# Fitting a small binder to a Bacteroides acyl carrier protein

This site on a Bacteroides acyl carrier protein poses a problem of mixed chemistry. Greasy methionine, leucine and isoleucine side chains lie among charged groups, hydroxyls and exposed backbone, so a binder must cover nonpolar surface without stranding polar atoms. Every structure and binding change described here is computed rather than measured.

Target sequence: MKEEKLLKLFGEIFTEVPTNEIVLDAEFKEWEQYSSLTMMILIDKISTEFDVKLKILPLVKAETIGDILELIKG

Starting binder: RISAYLREHSDEIARLARRYSLPELRRRISATISALMADDPSDDERRRIERAARLSSEGTLESTLEALAILAELIDELFRAV

Structure prediction before any mutation:
Amino acid sequence: MKEEKLLKLFGEIFTEVPTNEIVLDAEFKEWEQYSSLTMMILIDKISTEFDVKLKILPLVKAETIGDILELIKG
Amino acid sequence: RISAYLREHSDEIARLARRYSLPELRRRISATISALMADDPSDDERRRIERAARLSSEGTLESTLEALAILAELIDELFRAV
């Protein structure tokens, strides 16, 4: 489902983050590996995998993986 | 501004260039531009986005990395404004 797919995607992008930390409540922008460059990877992967059009400001405002999931659900 | 971001993030940009193919990098530029344009960019933001698009269309690794840097800097600036 969308949740599992999104969590797997985050694990694929953030390879240095332990799998048990890749949960909906994770504040992924606090991870050391996070940057604007990894945000660009997220935009590409999410747009493609979920076939959605993303807006940049909601993505910039998102704090958790769960916030990203809500953008995907519409 | 481009040279400043490239200097500050040179190690990360170099890692991206080693890890991803040129088509993959260009796809990320395109996806990011779409997300930025969907949020009604200012005149200055639109100009910078259009420059990134032109650089990406040149098709070299150097121009593609410069385009990535322009867009990443825009995202950083938006993040700080929020």

The binder makes contact mainly through its helices 2 and 4. Each mutant alters the binder and is compared with the reference, the best design up to that point.

## 1. L68P

Leu68, in binder helix 4, rests against the target's Met40. The predicted result of L68P is a major setback. The model finds no reliable placement for the binder, so new contacts cannot be read. Proline lacks a backbone NH and probably distorts the helix, besides removing leucine's reach.

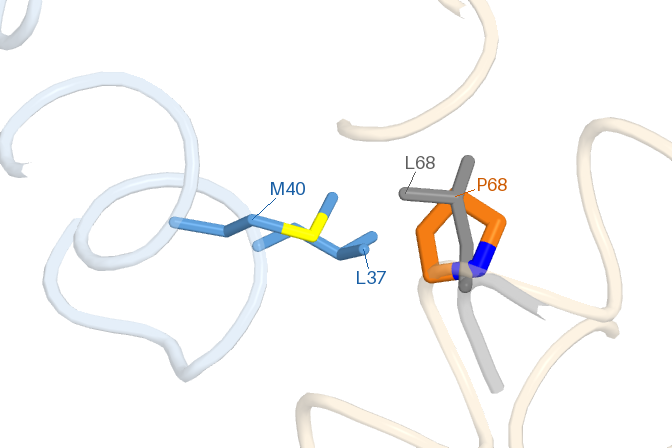
L68P near target Leu37 and Met40, with the old side chain gray, the new one orange and target residues blue. Here and below, any dashes link polar atoms that lie close in one sampled model; only those that persist from model to model count as bonds in the text.

## 2. A35G

Ala35, in binder helix 2, touches target Ile43 and Ile56 and forms a backbone-to-backbone hydrogen bond with the latter. With A35G, binding would probably be severely compromised. No trustworthy complex emerges. Glycine may both loosen the helix and leave a gap between the isoleucines.

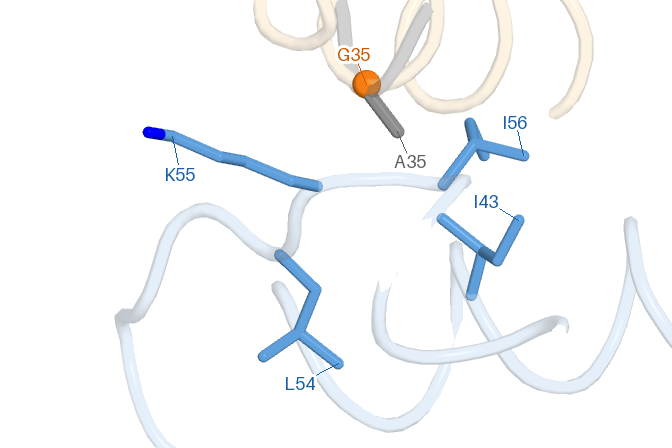
A35G with target Ile43, Leu54, Lys55 and Ile56.

## 3. A35H

A35H replaces the same methyl, next to target Ile43 and Ile56, with an imidazole-bearing side chain. Predicted affinity is far lower than the reference's. The binding mode is again uncertain. Histidine is probably too bulky where backbones approach so closely; together with glycine, this suggests a space sized for alanine.

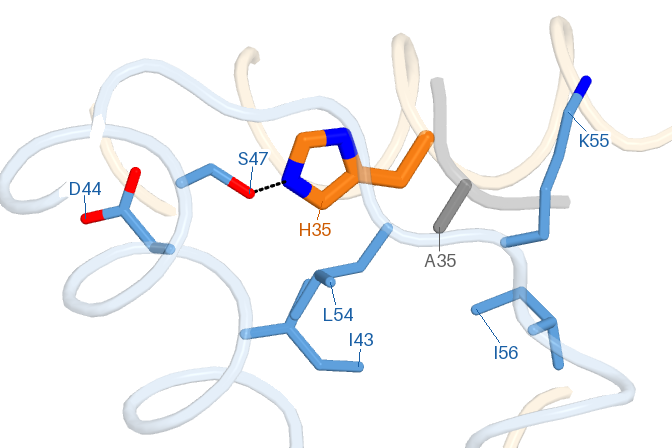
A35H with target Ile43, Asp44, Ser47, Leu54, Lys55 and Ile56.

## 4. D76H

Asp76, in binder helix 4, hydrogen-bonds to target Ser36 through both side chain and backbone. Computationally, D76H binds less favorably than the reference. Only the backbone bond survives, although binder Ile75 gains contact with target Met40. A compact carboxylate may suit this serine better than a ring does.

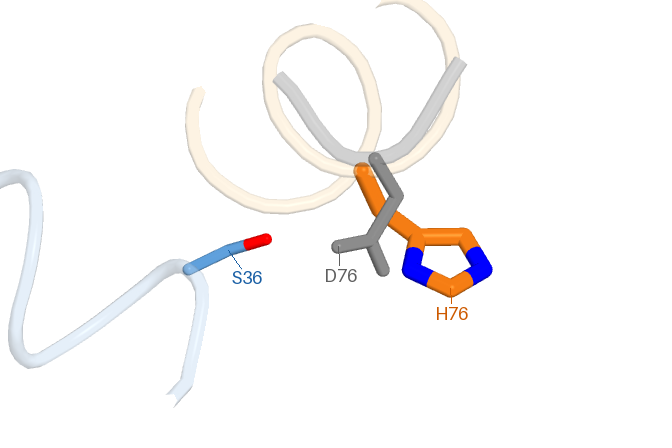
D76H beside target Ser36.

## 5. L16I

Leu16, in binder helix 1, lies against target Leu37. L16I brings no real change in computed affinity. Isoleucine only grazes target Ile41, while binder Ile75 picks up target Met40. The leucine contact appears dispensable, or its loss is offset.

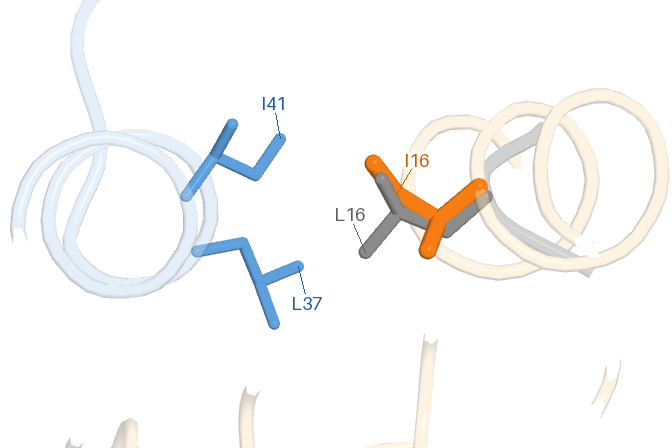
L16I with target Leu37 and Ile41.

## 6. T32I

Thr32, in binder helix 2, contacts target Met40. For T32I, the prediction is a large setback. The binder cannot be positioned with confidence. Isoleucine might seem a natural partner for methionine, but its extra bulk may not fit, or the hydroxyl may matter to the binder's own structure.

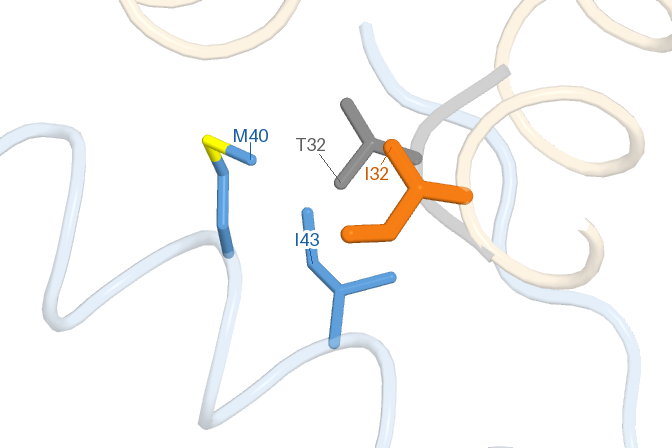
T32I with target Met40 and Ile43.

## 7. F79E

Phe79, in binder helix 4, leans on target Val60. With F79E, binding would probably improve, and this mutant becomes the reference. Glutamate still touches Val60, adds a salt bridge to target Lys29, and both hydrogen-bonds to and lies against target Tyr34. Its methylenes seem to preserve packing while its carboxylate reaches polar partners that phenylalanine leaves unused.

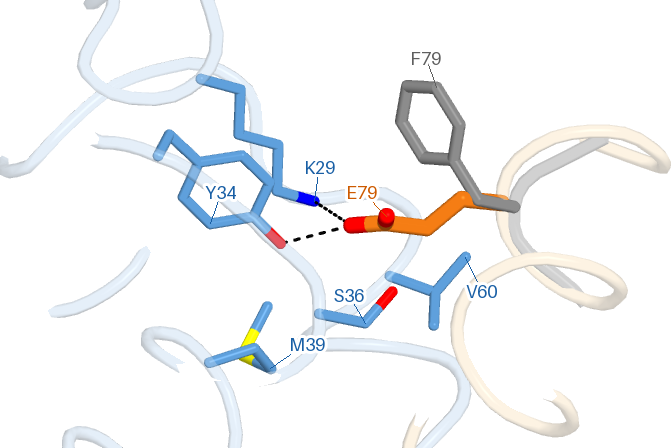
F79E with target Lys29, Tyr34, Ser36, Met39 and Val60.

## 8. A38S

Ala38, in binder helix 2, touches target Lys55. The expected affinity of A38S is similar to that of the F79E reference, which stays. Serine just brushes target Leu54 and Lys55, and its hydroxyl apparently finds nothing useful to do.

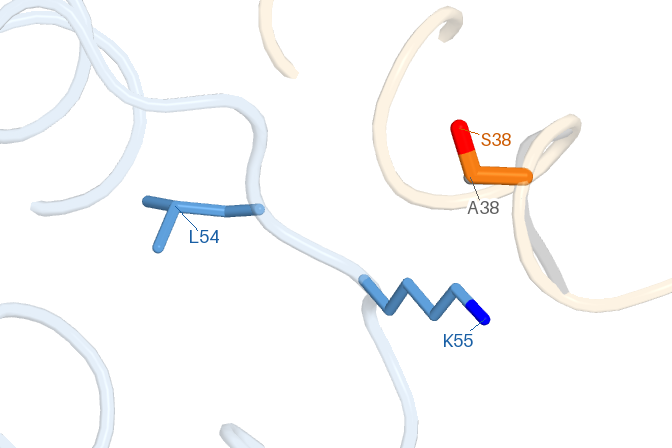
A38S with target Leu54 and Lys55.

## 9. L71M

Leu71, in binder helix 4, is another neighbor of target Met40. In the model, L71M binds comparably to the reference and is not kept. Methionine maintains the contact, suggesting that either nonpolar chain of this size will serve.

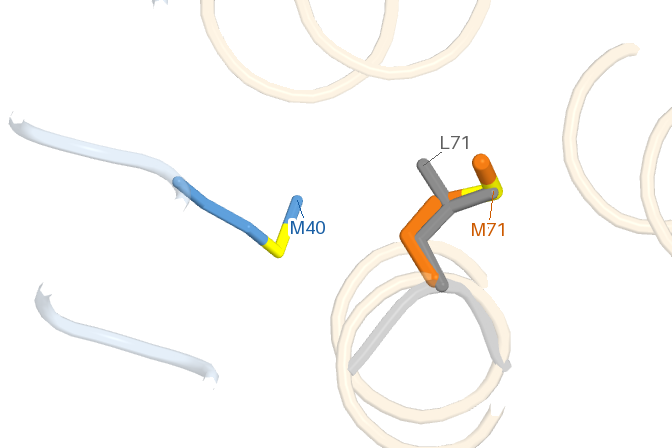
L71M beside target Met40.

## 10. D39I

Asp39, in binder helix 2, touches target Lys55, Ile56 and Leu57 and hydrogen-bonds to the backbone of the last two. D39I shows a large loss in computed affinity.

Isoleucine still meets Ile56 and Leu57 but cannot supply those bonds. Binder Ala35 also loses its backbone bond to target Ile56, while binder Ala38 and Ile75 lose contact with target Lys55 and Ile56, respectively. Covering polar backbone with hydrocarbon probably unsettles this whole patch.

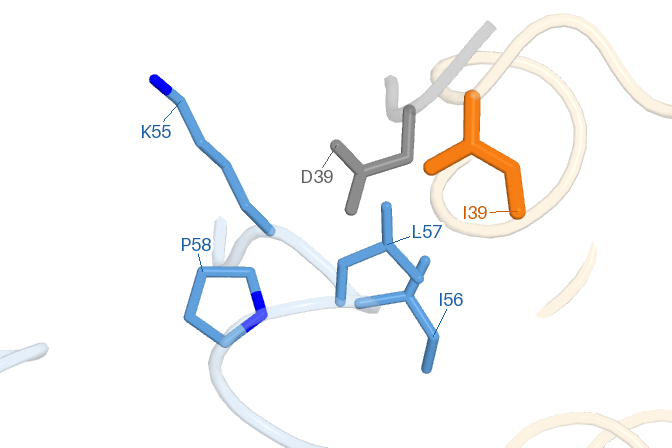
D39I with target Lys55, Ile56, Leu57 and Pro58.

## 11. D39A

D39A trims the same aspartate, the partner of the target's Ile56 and Leu57 backbone, to a methyl. The predicted outcome is a severe setback. Alanine touches only Leu57, and a side-chain bond regained between binder Asp76 and target Ser36 does not compensate. Since small and large nonpolar residues both suffer, missing hydrogen bonds are a likelier cause than crowding.

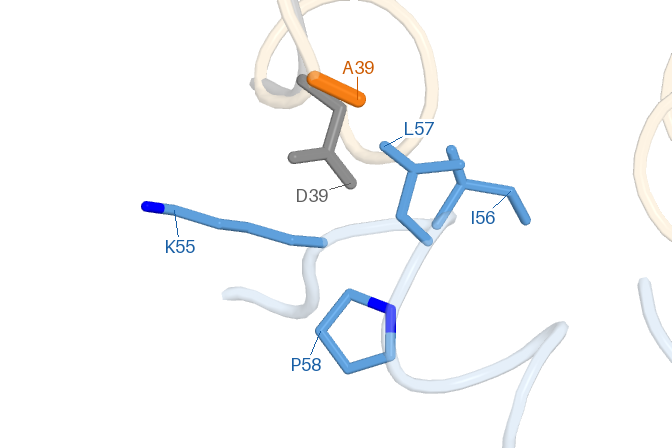
D39A with target Lys55, Ile56, Leu57 and Pro58.

## 12. A38N

A38N puts an amide where binder Ala38 meets target Lys55. Binding would probably be unaffected, so the reference stands. Asparagine touches target Lys53 and Lys55 and hydrogen-bonds to the backbone of target Leu54, which binder Ala35 now also contacts. These additions may merely repay the cost of taking the amide out of water.

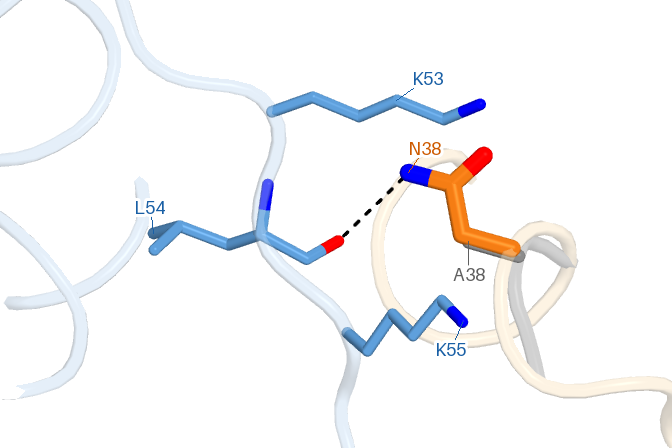
A38N with target Lys53, Leu54 and Lys55.

## 13. R28I

Arg28, in binder helix 2, lies against target Ile41 and Asp44. It forms a salt bridge with Asp44 but sits close to the like charge of target Lys45. Predicted affinity is higher with R28I, which joins F79E in the reference.

Isoleucine packs against target Met40 and Asp44. Relief from repulsion and added nonpolar contact plausibly outweigh the lost salt bridge, though this mutant cannot separate the two effects.

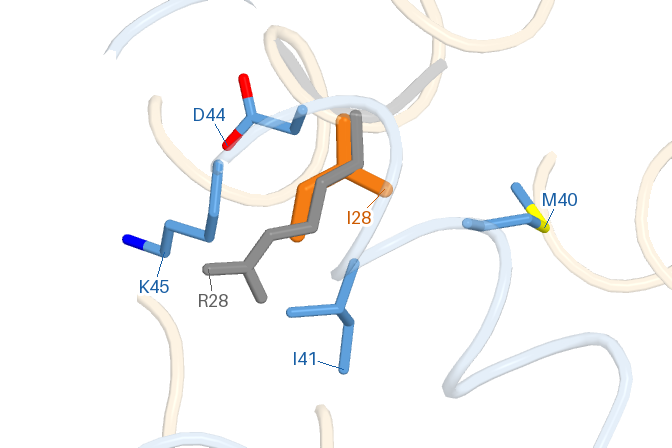
R28I with target Met40, Ile41, Asp44 and Lys45.

## 14. L36W

Leu36, in binder helix 2, contacts target Ile56. Computationally, L36W binds about as well as the F79E/R28I reference, which is retained.

Tryptophan keeps that contact while others shift. Binder Asp76 bonds through its side chain to target Ser36, and binder Leu78 reaches target Leu57, but binder Ala35, Ala38 and Ile75 lose target Ile43, Lys55 and Ile56, respectively. Gains and losses may roughly cancel.

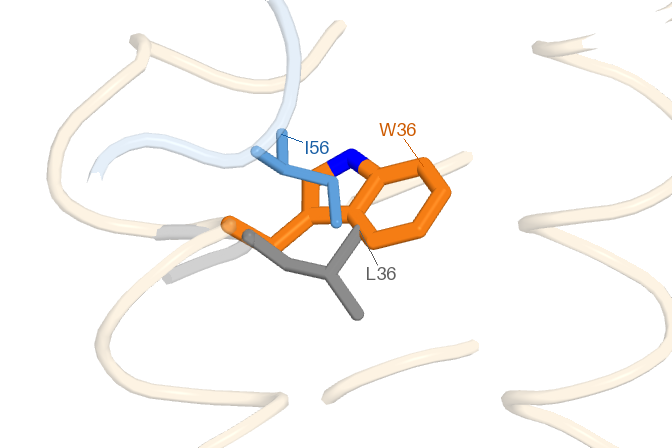
L36W beside target Ile56.

## 15. L36R

L36R gives this neighbor of target Ile56 a positive charge. Modelled affinity is essentially unchanged, and the reference stays. Arginine still touches Ile56, perhaps through its aliphatic stem. Binder Ala38 loses target Lys55, and binder Asp39 loses its bond to the Ile56 backbone while keeping the one to target Leu57. Position 36 seems to have room for varied long or bulky chains.

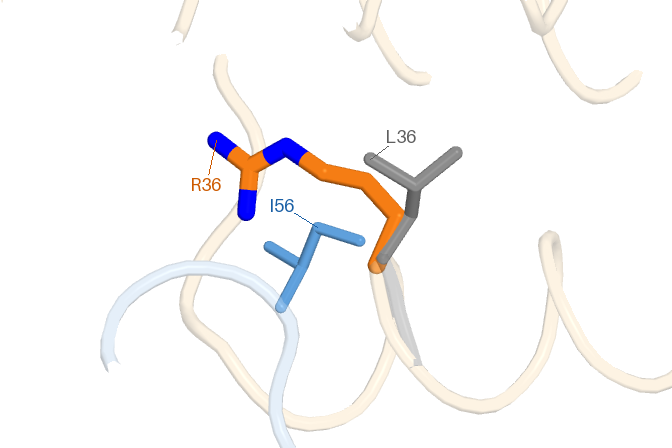
L36R beside target Ile56.

## 16. D39S

D39S places a hydroxyl where binder Asp39 bonds to the backbone of target Ile56 and Leu57. The prediction is a neutral change, so aspartate remains. Serine preserves both hydrogen bonds and touches Leu57. Set beside alanine and isoleucine, which were tried before R28I, this suggests that hydrogen bonding matters here more than charge.

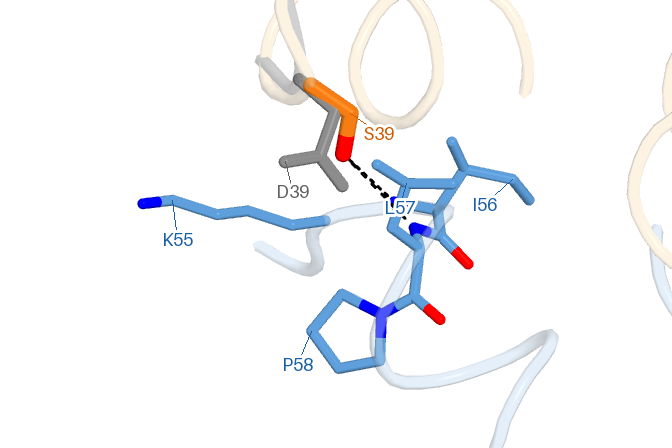
D39S with target Lys55, Ile56, Leu57 and Pro58.

## What this target wants

The best design overall is R28I/F79E. It is predicted to bind far better than the starting binder, with a confidently modelled interface.

Final binder: RISAYLREHSDEIARLARRYSLPELRRIISATISALMADDPSDDERRRIERAARLSSEGTLESTLEALAILAELIDELERAV

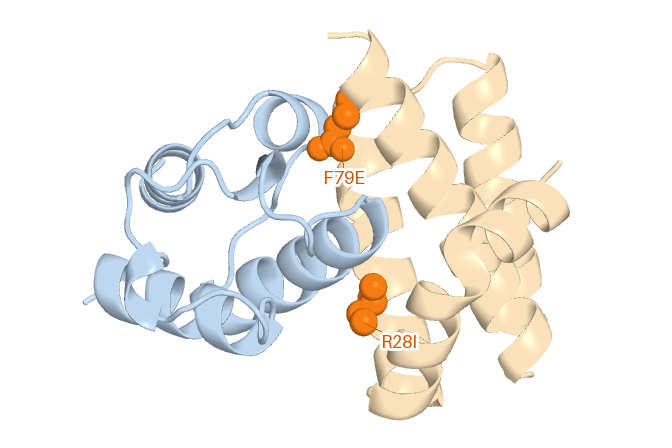
The final complex, with the target pale blue, the binder pale orange and the side chains that differ from the start as orange spheres.

Around target Met40, the predictions favor nonpolar cover from binder Ile28, Leu68, Ile75 and either leucine or methionine at 71, with the smaller Thr32 alongside. Near target Ile56 and Leu57, they favor alanine at binder position 35 and a short hydrogen-bonding side chain, aspartate or serine, at 39.

Glutamate at binder position 79 suits target Lys29 and Tyr34. Aspartate is preferred to histidine at 76, although the final model shows only its backbone bonding to target Ser36. Binder positions 16, 36 and 38 tolerate the substitutions tried, without predicted benefit.

The predictions argue against proline at binder position 68, glycine or bulk at 35, isoleucine at 32, nonpolar residues at 39, and arginine at 28, where its charge approaches the target's Lys45.